# Mutating a minibinder against an M15 family peptidase

The target is an M15 family peptidase from a Gammaproteobacteria bacterium.

Target sequence: MRLGEKQELFMRLLPQLINYAHELGYEIRGGDLFRDPRVHGLIGEKKAYGYRNSAHKLKIAIDLNLFENGKWLQETKDHEELGIWWEQQHELCRWGGRFNDGNHYSLEHNGNK

Starting binder sequence: MSPDEILREAESLAAQGRDREARIVVLKAFSEAKGWSKEDRERLLEVARRIGPAAATMFKELVAQ

Structure prediction before any mutation:
């Protein structure tokens, strides 16, 4: 699958991720979606915060900030149900809880997650 | 864990009202369940319906295959 097709797939799956989080009783505030290379550098570079090989640079990742009864849920374990669900939606889906970045939801492209 | 052990754990948690924990057990089993017998996959779907009707759609597809 080419990167552009993964970007299209990600955008098709993203509404389902958001809807499922709401069905579980969360509220969501969006974090990073795209990390612009003009700010963060190209793949492999680090001009700002974040991982130099981040899937955010490829437009196939999102950070979700989960809230429950007005409380920001900041631990990786708080994302576990949603994260495991995300991983089951497609073979390329990756949840950041597997690499200590619990609010991260993405597709994999050539080892970038 | 065997299918029976996984299903007993999920059912026990659900019986205790610990629905989120039961859902996590069921979700973690999803990819392994593709290799389970049809009967065990149907049990998993029944547990999923009881504790997470929103999630049951993906397990419904598992049973149909």
């Amino acid at each position: 699958m080419r990167l552009g097709e993964k970007q299209e797939l990600f955008m098709r799956l993203l509404p389902q991720l958001i809807n499922y989080a709401h069905e579980l009783g969360y509220e969501i505030r969006g974090g990073d979606l795209f990390r612009d290379p003009r700010v963060h550098g190209l793949i492999g570079e680090k001009k700002a915060y974040g991982y130099r090989n981040s899937a955010h640079k490829l437009k196939i990742a999102i950070d979700l900030n989960l809230f429950e009864n007005g409380k920001w849920l900041q631990e990786t374990k708080d994302h576990e149900e949603l994260g495991i669900w995300w991983e089951q939606q497609h073979e390329l889906c990756r949840w950041g809880g597997r690499f200590n970045d619990g609010n991260h939801y993405s597709l994999e492209h050539n080892g970038n997650k | 864990m065997s299918p029976d052990e996984i299903l007993r754990e999920a059912e026990s948690l659900a019986a205790q009202g610990r629905d989120r924990e039961a859902r996590i057990v069921v979700l973690k089993a999803f990819s392994e369940a593709k290799g389970w017998s049809k009967e065990d996959r149907e049990r998993l779907l029944e547990v999923a319906r009881r504790i997470g009707p929103a999630a049951a759609t993906m397990f419904k597809e598992l049973v149909a295959q």

Every structure, gain, loss and neutral result described here is computed rather than measured.

1. The starting binder serves as the reference, and the first variant adds F30S and A55I to it. Predicted binding is essentially unchanged, so neither mutation is kept. In the reference, binder F30 in helix 2 rests against target Q88, and binder A55 in helix 4 against target Y20. Serine removes an aromatic ring and isoleucine adds bulk, but the variant cannot be placed reliably on the target, so contacts do not explain the result.

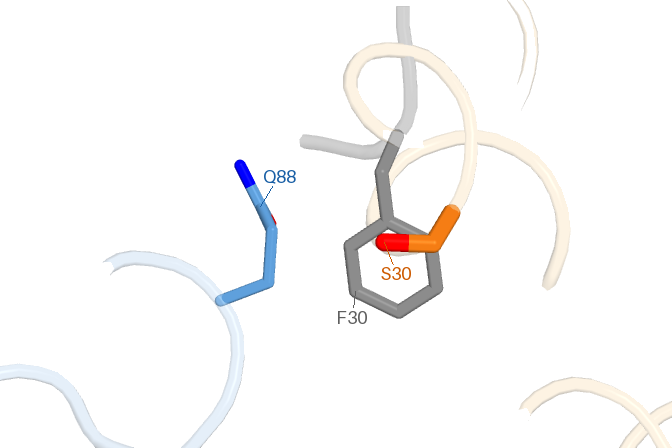
Binder mutation F30S beside target Q88, with the old side chain in gray, the new one in orange and the target in blue. Each close-up shows one of several predicted models, with close polar atoms joined by dashes; a bond that most other predictions lack is treated as absent in the text.

2. F30Y and S31N alter adjacent positions in binder helix 2. The variant scores level with the reference, which stays in place. Binder S31 only grazes target Q88, whereas N31 forms a hydrogen bond to it. Meanwhile, Y30 loses most of the contact that F30 makes with the same glutamine. A gain and a loss may cancel, or both may be unimportant.

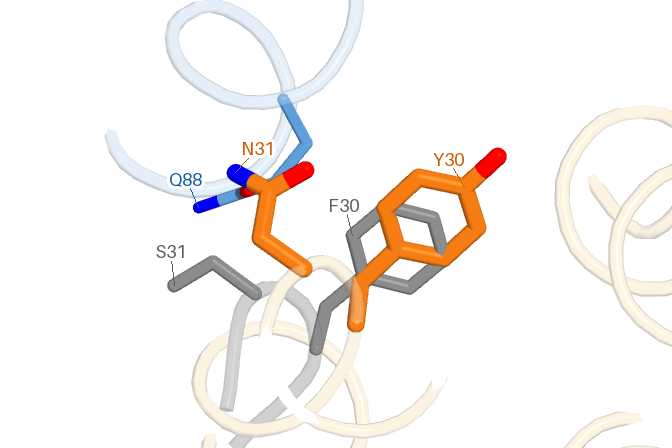
Binder mutations F30Y and S31N with target Q88.

3. The next variant combines L27Y with F30E, both in helix 2. It is predicted to bind more weakly and is set aside. Binder L27 normally lies against target E81 and W85, and F30 against target Q88. The new contacts are uncertain. Tyrosine may be too bulky for the leucine's place, or glutamate may be a poor substitute for a nonpolar ring.

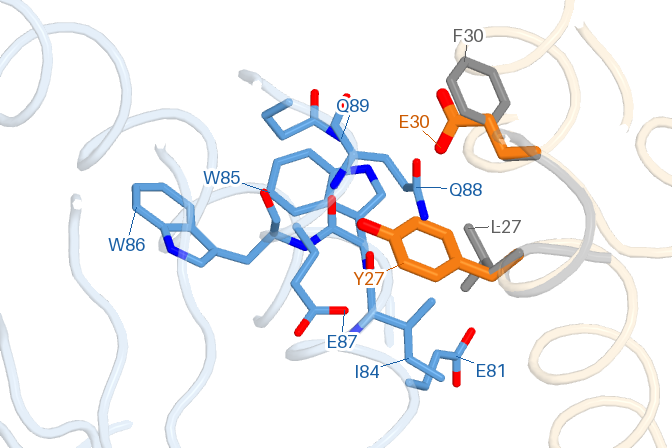
L27Y and F30E laid onto the reference pose, with target residues including E81, W85 and Q88.

4. R23Y and L27Y put tyrosines on successive turns of binder helix 2. The modelled interface deteriorates, and the reference stands. Binder R23 lies along target E81 and forms a salt bridge with it, which an uncharged tyrosine cannot do. Losing that charge pair is a plausible cost, as is crowding at position 27, although the model offers no dependable arrangement in which to check either.

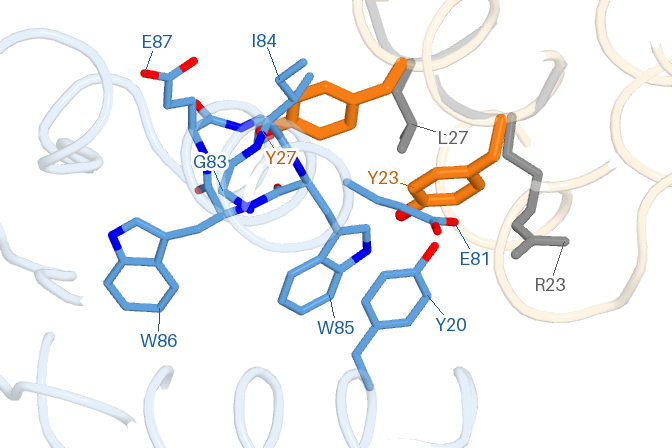
R23Y and L27Y superimposed on the reference pose, near target Y20, E81, I84 and W85.

5. Binder L27F is paired with M58L in helix 4. Together they are predicted to destabilize the complex, and both are dropped. In the reference, L27 meets target E81 and W85, while M58 meets target Q88. Where the replacements sit is unresolved. Both remain hydrophobic, which suggests that shape or reach matters at one or both positions.

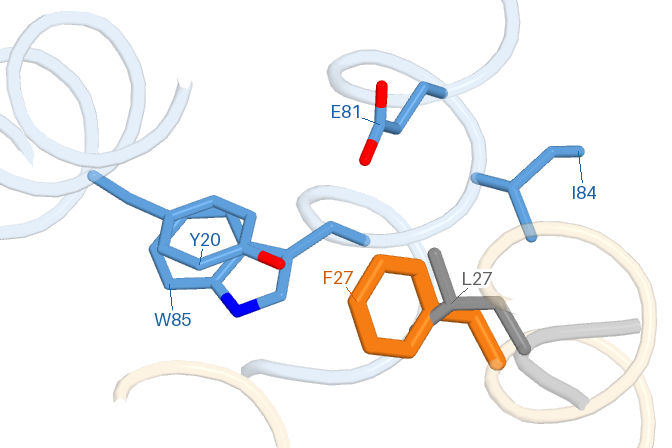
Binder mutation L27F among target Y20, E81, I84 and W85.

6. With L27K and A55G in the binder, predicted binding is weaker, and the reference is retained. Lysine might seem a natural partner for target E81, but it also brings a charge to where leucine touches the ring of target W85. Glycine removes the methyl group that meets target Y20 and tends to loosen helices. Either could be responsible, and the variant's position on the target is uncertain.

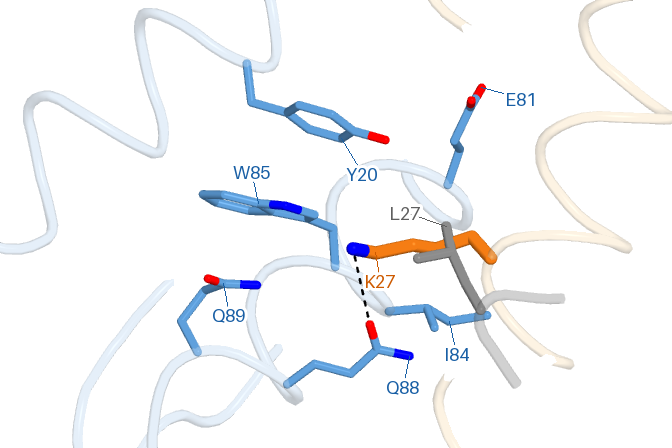
Binder mutation L27K with target residues including E81, I84, W85 and Q88.

7. F30Y returns, now alongside S31L. The modelled interface neither improves nor deteriorates appreciably, and the pair is not carried forward. Binder Y30 again only brushes target Q88, while L31 makes fuller contact with it than serine does. In the company of Y30, then, neither an amide nor a hydrophobic side chain at position 31 brings a net gain.

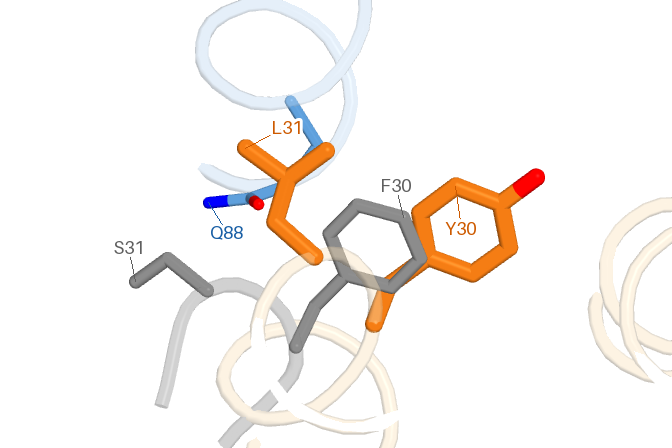
Binder mutations F30Y and S31L next to target Q88.

8. This variant carries R23Y and L27M. It scores below the reference and is discarded. Its contacts cannot be assigned with confidence, but tyrosine again gives up the salt bridge to target E81. Methionine is a milder replacement for binder L27 than tyrosine, so suspicion falls on R23Y, although the two mutations are not separated.

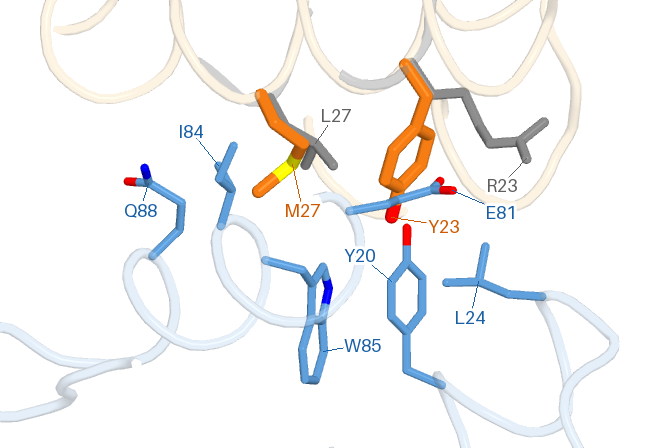
R23Y and L27M laid onto the reference pose, near target Y20, L24, E81 and W85.

9. R23H in helix 2 is combined with G52N in a binder loop. Predicted binding is much stronger, and this variant becomes the reference. Binder H23 trades the arginine's salt bridge for hydrogen bonds to target Y20 and E81, and it nestles against both residues and target L24. Where binder G52 has no lasting contact, N52 forms a hydrogen bond to the backbone of target E23. Binder R20 also gains one to the backbone of target L24. The benefit plausibly comes from closer engagement of the target helix bearing Y20, E23 and L24, but neither mutation can be credited alone.

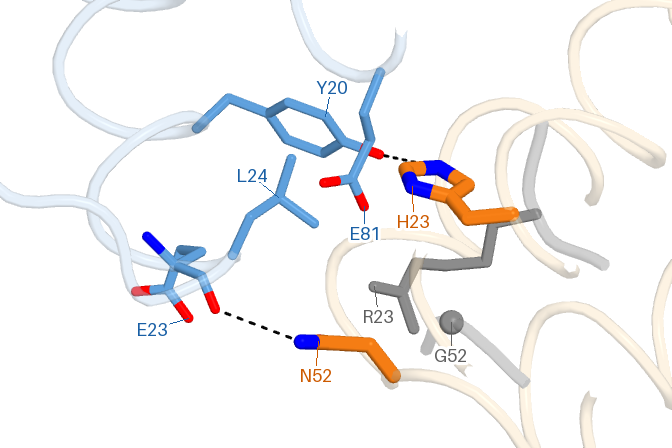
Binder mutations R23H and G52N with target Y20, E23, L24 and E81.

10. H23R restores the binder's arginine, and S31D adds a carboxylate farther along helix 2. The modelled interface improves greatly, making this variant, with D31 and N52, the reference. R23 gives up the histidine's hydrogen bonds but recovers the salt bridge to target E81 and still touches target L24. D31 lies against target Q88 and forms a hydrogen bond to it, where S31 has no persistent contact. Elsewhere, binder L27 gains contact with target E81, and binder N52 and A54 engage target Y20, the former by a hydrogen bond. Binder R20 loses its contacts with target L24, Y26 and E81. Since N31 also bonds to Q88 in variant 2 without a net gain, the advantage may lie in this wider adjustment more than in any single bond.

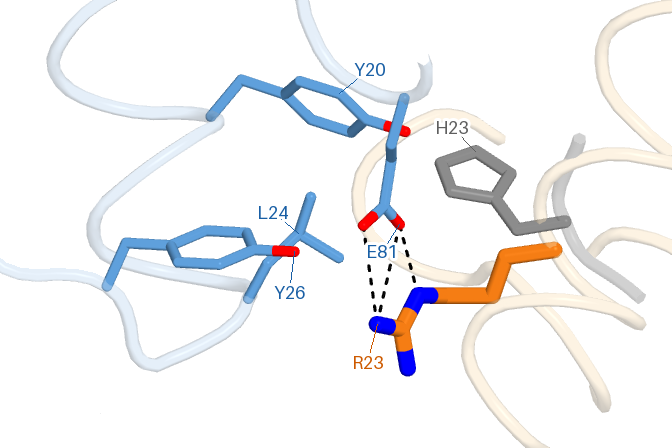
Binder mutation H23R with target Y20, L24, Y26 and E81.

11. K28R in helix 2 and R41Q in helix 3 are introduced together. The variant is predicted to bind about as tightly as the reference and does not replace it. Like the lysine, binder R28 forms a salt bridge with target E80 and leans on target I84, so either long, positive side chain appears to serve. Binder position 41 makes no consistent contact before or after.

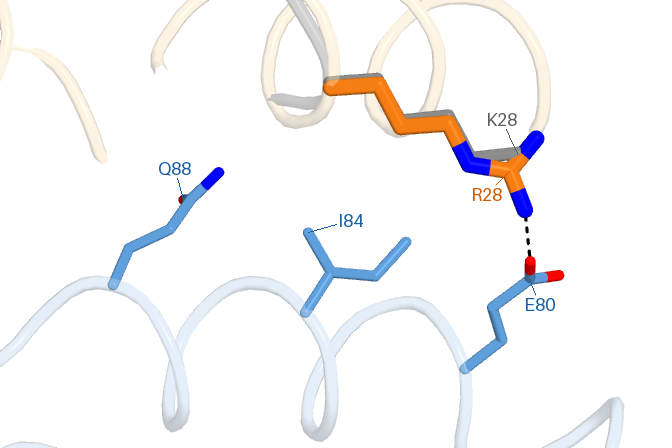
Binder mutation K28R beside target E80, I84 and Q88.

12. K28G removes a side chain from binder helix 2, while M58F adds a ring to helix 4. The pair is predicted to destabilize the complex severely and is rejected. G28 cannot reproduce the salt bridge to target E80 or the contact with target I84, and merely skims target Q88. F58 meets target Y20, W85 and Q89, where methionine meets W85 and Q88. Binder N52 gains a hydrogen bond to target E81, but binder R23 leaves target L24, and target Q88 loses both its contact with binder F30 and its hydrogen bond to binder D31. The lost anchor, the larger ring or both may shift the binder.

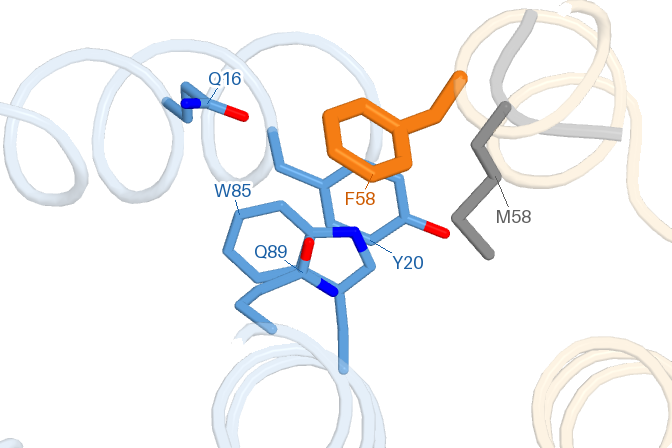
M58F with the old binder laid onto the new pose, showing target Q16, Y20, W85 and Q89.

13. The binder next receives R23K and M58I. The variant scores far below the reference, which is kept. R23 spans target L24 and E81, and M58 fits against target W85 and Q88, but no trustworthy placement emerges for their replacements. Lysine keeps the charge without arginine's broad, flat tip, and isoleucine is shorter than methionine and branched. Preserving chemical class is apparently insufficient at one or both sites.

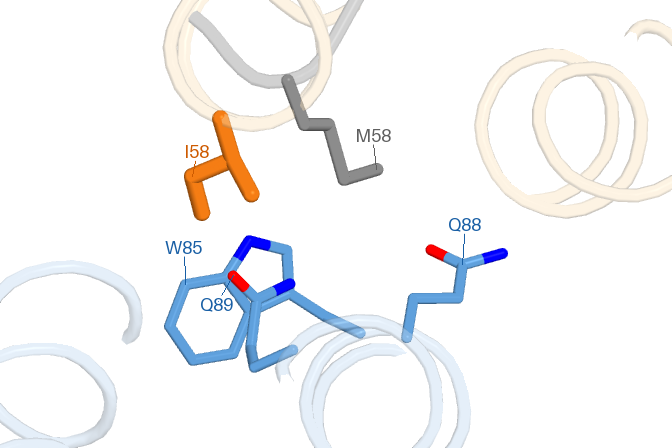
M58I superimposed on the reference pose, with target W85, Q88 and Q89.

14. L27G and A55V shrink one binder side chain and enlarge another. Predicted binding is far weaker, and neither is adopted. In the reference, L27 sits among target E81, I84 and W85, with its backbone hydrogen-bonded to target Q88. Glycine would probably leave a cavity there and make helix 2 less stable, while valine might crowd target Y20. These remain inferences, because the variant's binding geometry is unclear.

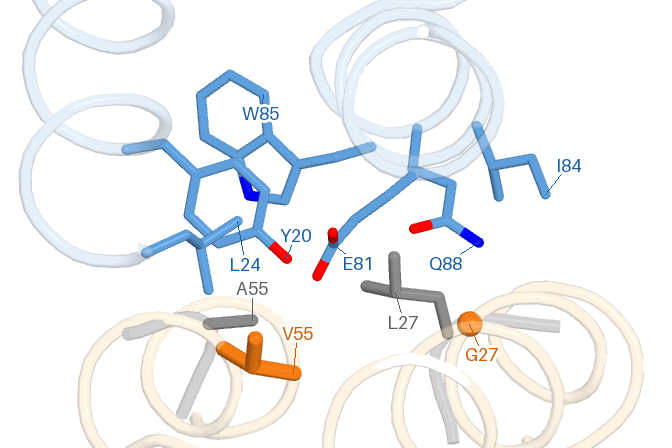
L27G and A55V laid onto the reference pose, near target Y20, E81, I84 and W85.

15. N52L and A54V make the binder's loop and helix 4 more hydrophobic. The variant is predicted to bind more weakly, so the reference holds. L52 cannot form the asparagine's hydrogen bond to target Y20 and has only glancing contact with target Y20 and L24. V54 keeps the alanine's contacts with target Y20 and E23 and adds L24. However, binder A55 parts from target Y20, and binder M58 from target Q88. The added nonpolar contact seems not to repay these losses.

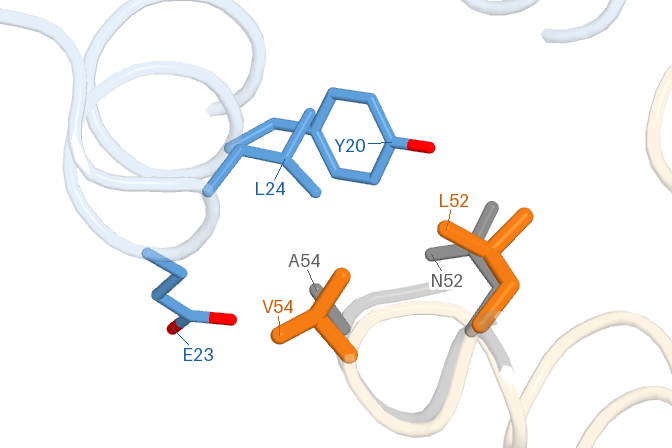
Binder mutations N52L and A54V with target Y20, E23 and L24.

16. K28R is now paired with A54P. Predicted binding stays about the same, as does the choice of reference. Binder R28 again preserves the interactions with target E80 and I84. P54 touches target Y20 and E23, as alanine does, and also reaches target L24. Proline is probably tolerated because it lies near the start of helix 4, where its missing backbone NH costs little.

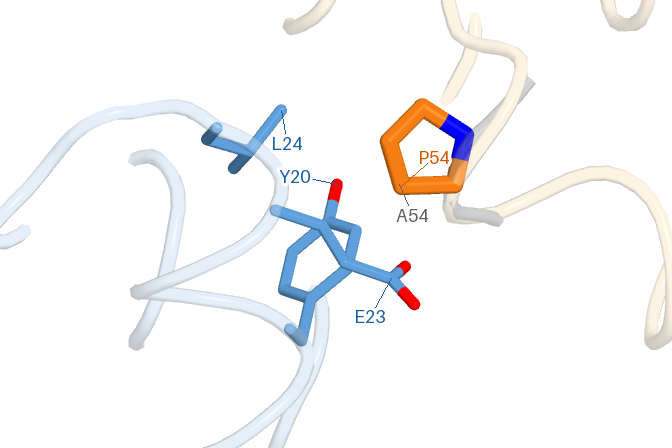
Binder mutation A54P beside target Y20, E23 and L24.

17. A54P and T57P place two prolines in binder helix 4. The variant scores on a par with the reference and is not taken forward. P54 again adds contact with target L24, while position 57 has no regular target partner as either residue. Binder M58 loses touch with target Q88, which suggests that this particular contact is dispensable or that its loss is offset.

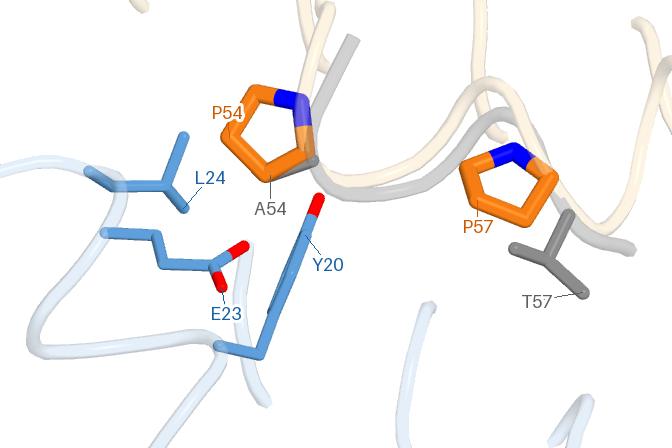
Binder mutations A54P and T57P with target Y20, E23 and L24.

The best design overall is variant 10, which differs from the start by S31D and G52N. It is predicted to bind far more tightly than the starting binder, and its interface is modelled with confidence.

Final binder sequence: MSPDEILREAESLAAQGRDREARIVVLKAFDEAKGWSKEDRERLLEVARRINPAAATMFKELVAQ

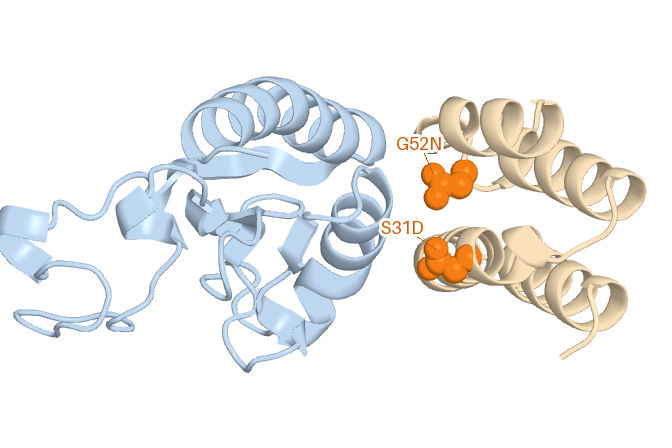
The whole final complex, with the target in pale blue, the binder in pale orange and the side chains from S31D and G52N as orange spheres.

Against this target, the predictions favor a nonpolar center flanked by charge pairs and hydrogen bonds. At the center, binder L27 fits against target E81, I84 and W85, and binder M58 against target W85 and Q88. Long, positive side chains answer the target's acidic residues: arginine at binder position 23 for E81, and lysine or arginine at position 28 for E80. Binder I24 and F30 add packing against target E81 and Q88, respectively. Short polar side chains supply hydrogen bonds, binder D31 to target Q88 and binder N52 to target Y20. Compact residues also suit the surface around Y20, with alanine or proline at binder position 54 and alanine at 55.

The predictions disfavor replacing binder L27 or M58, since every variant that does so loses ground, even with another hydrophobic residue. They also argue against tyrosine or lysine at position 23, although histidine appears workable there, and against glycine at 28 or leucine at 52. Because the mutations come in pairs, each of these preferences is an inference. Taken together, they favor preserving the close fit around target W85 and the neighboring salt bridges while adding polar contacts to target Y20 and Q88.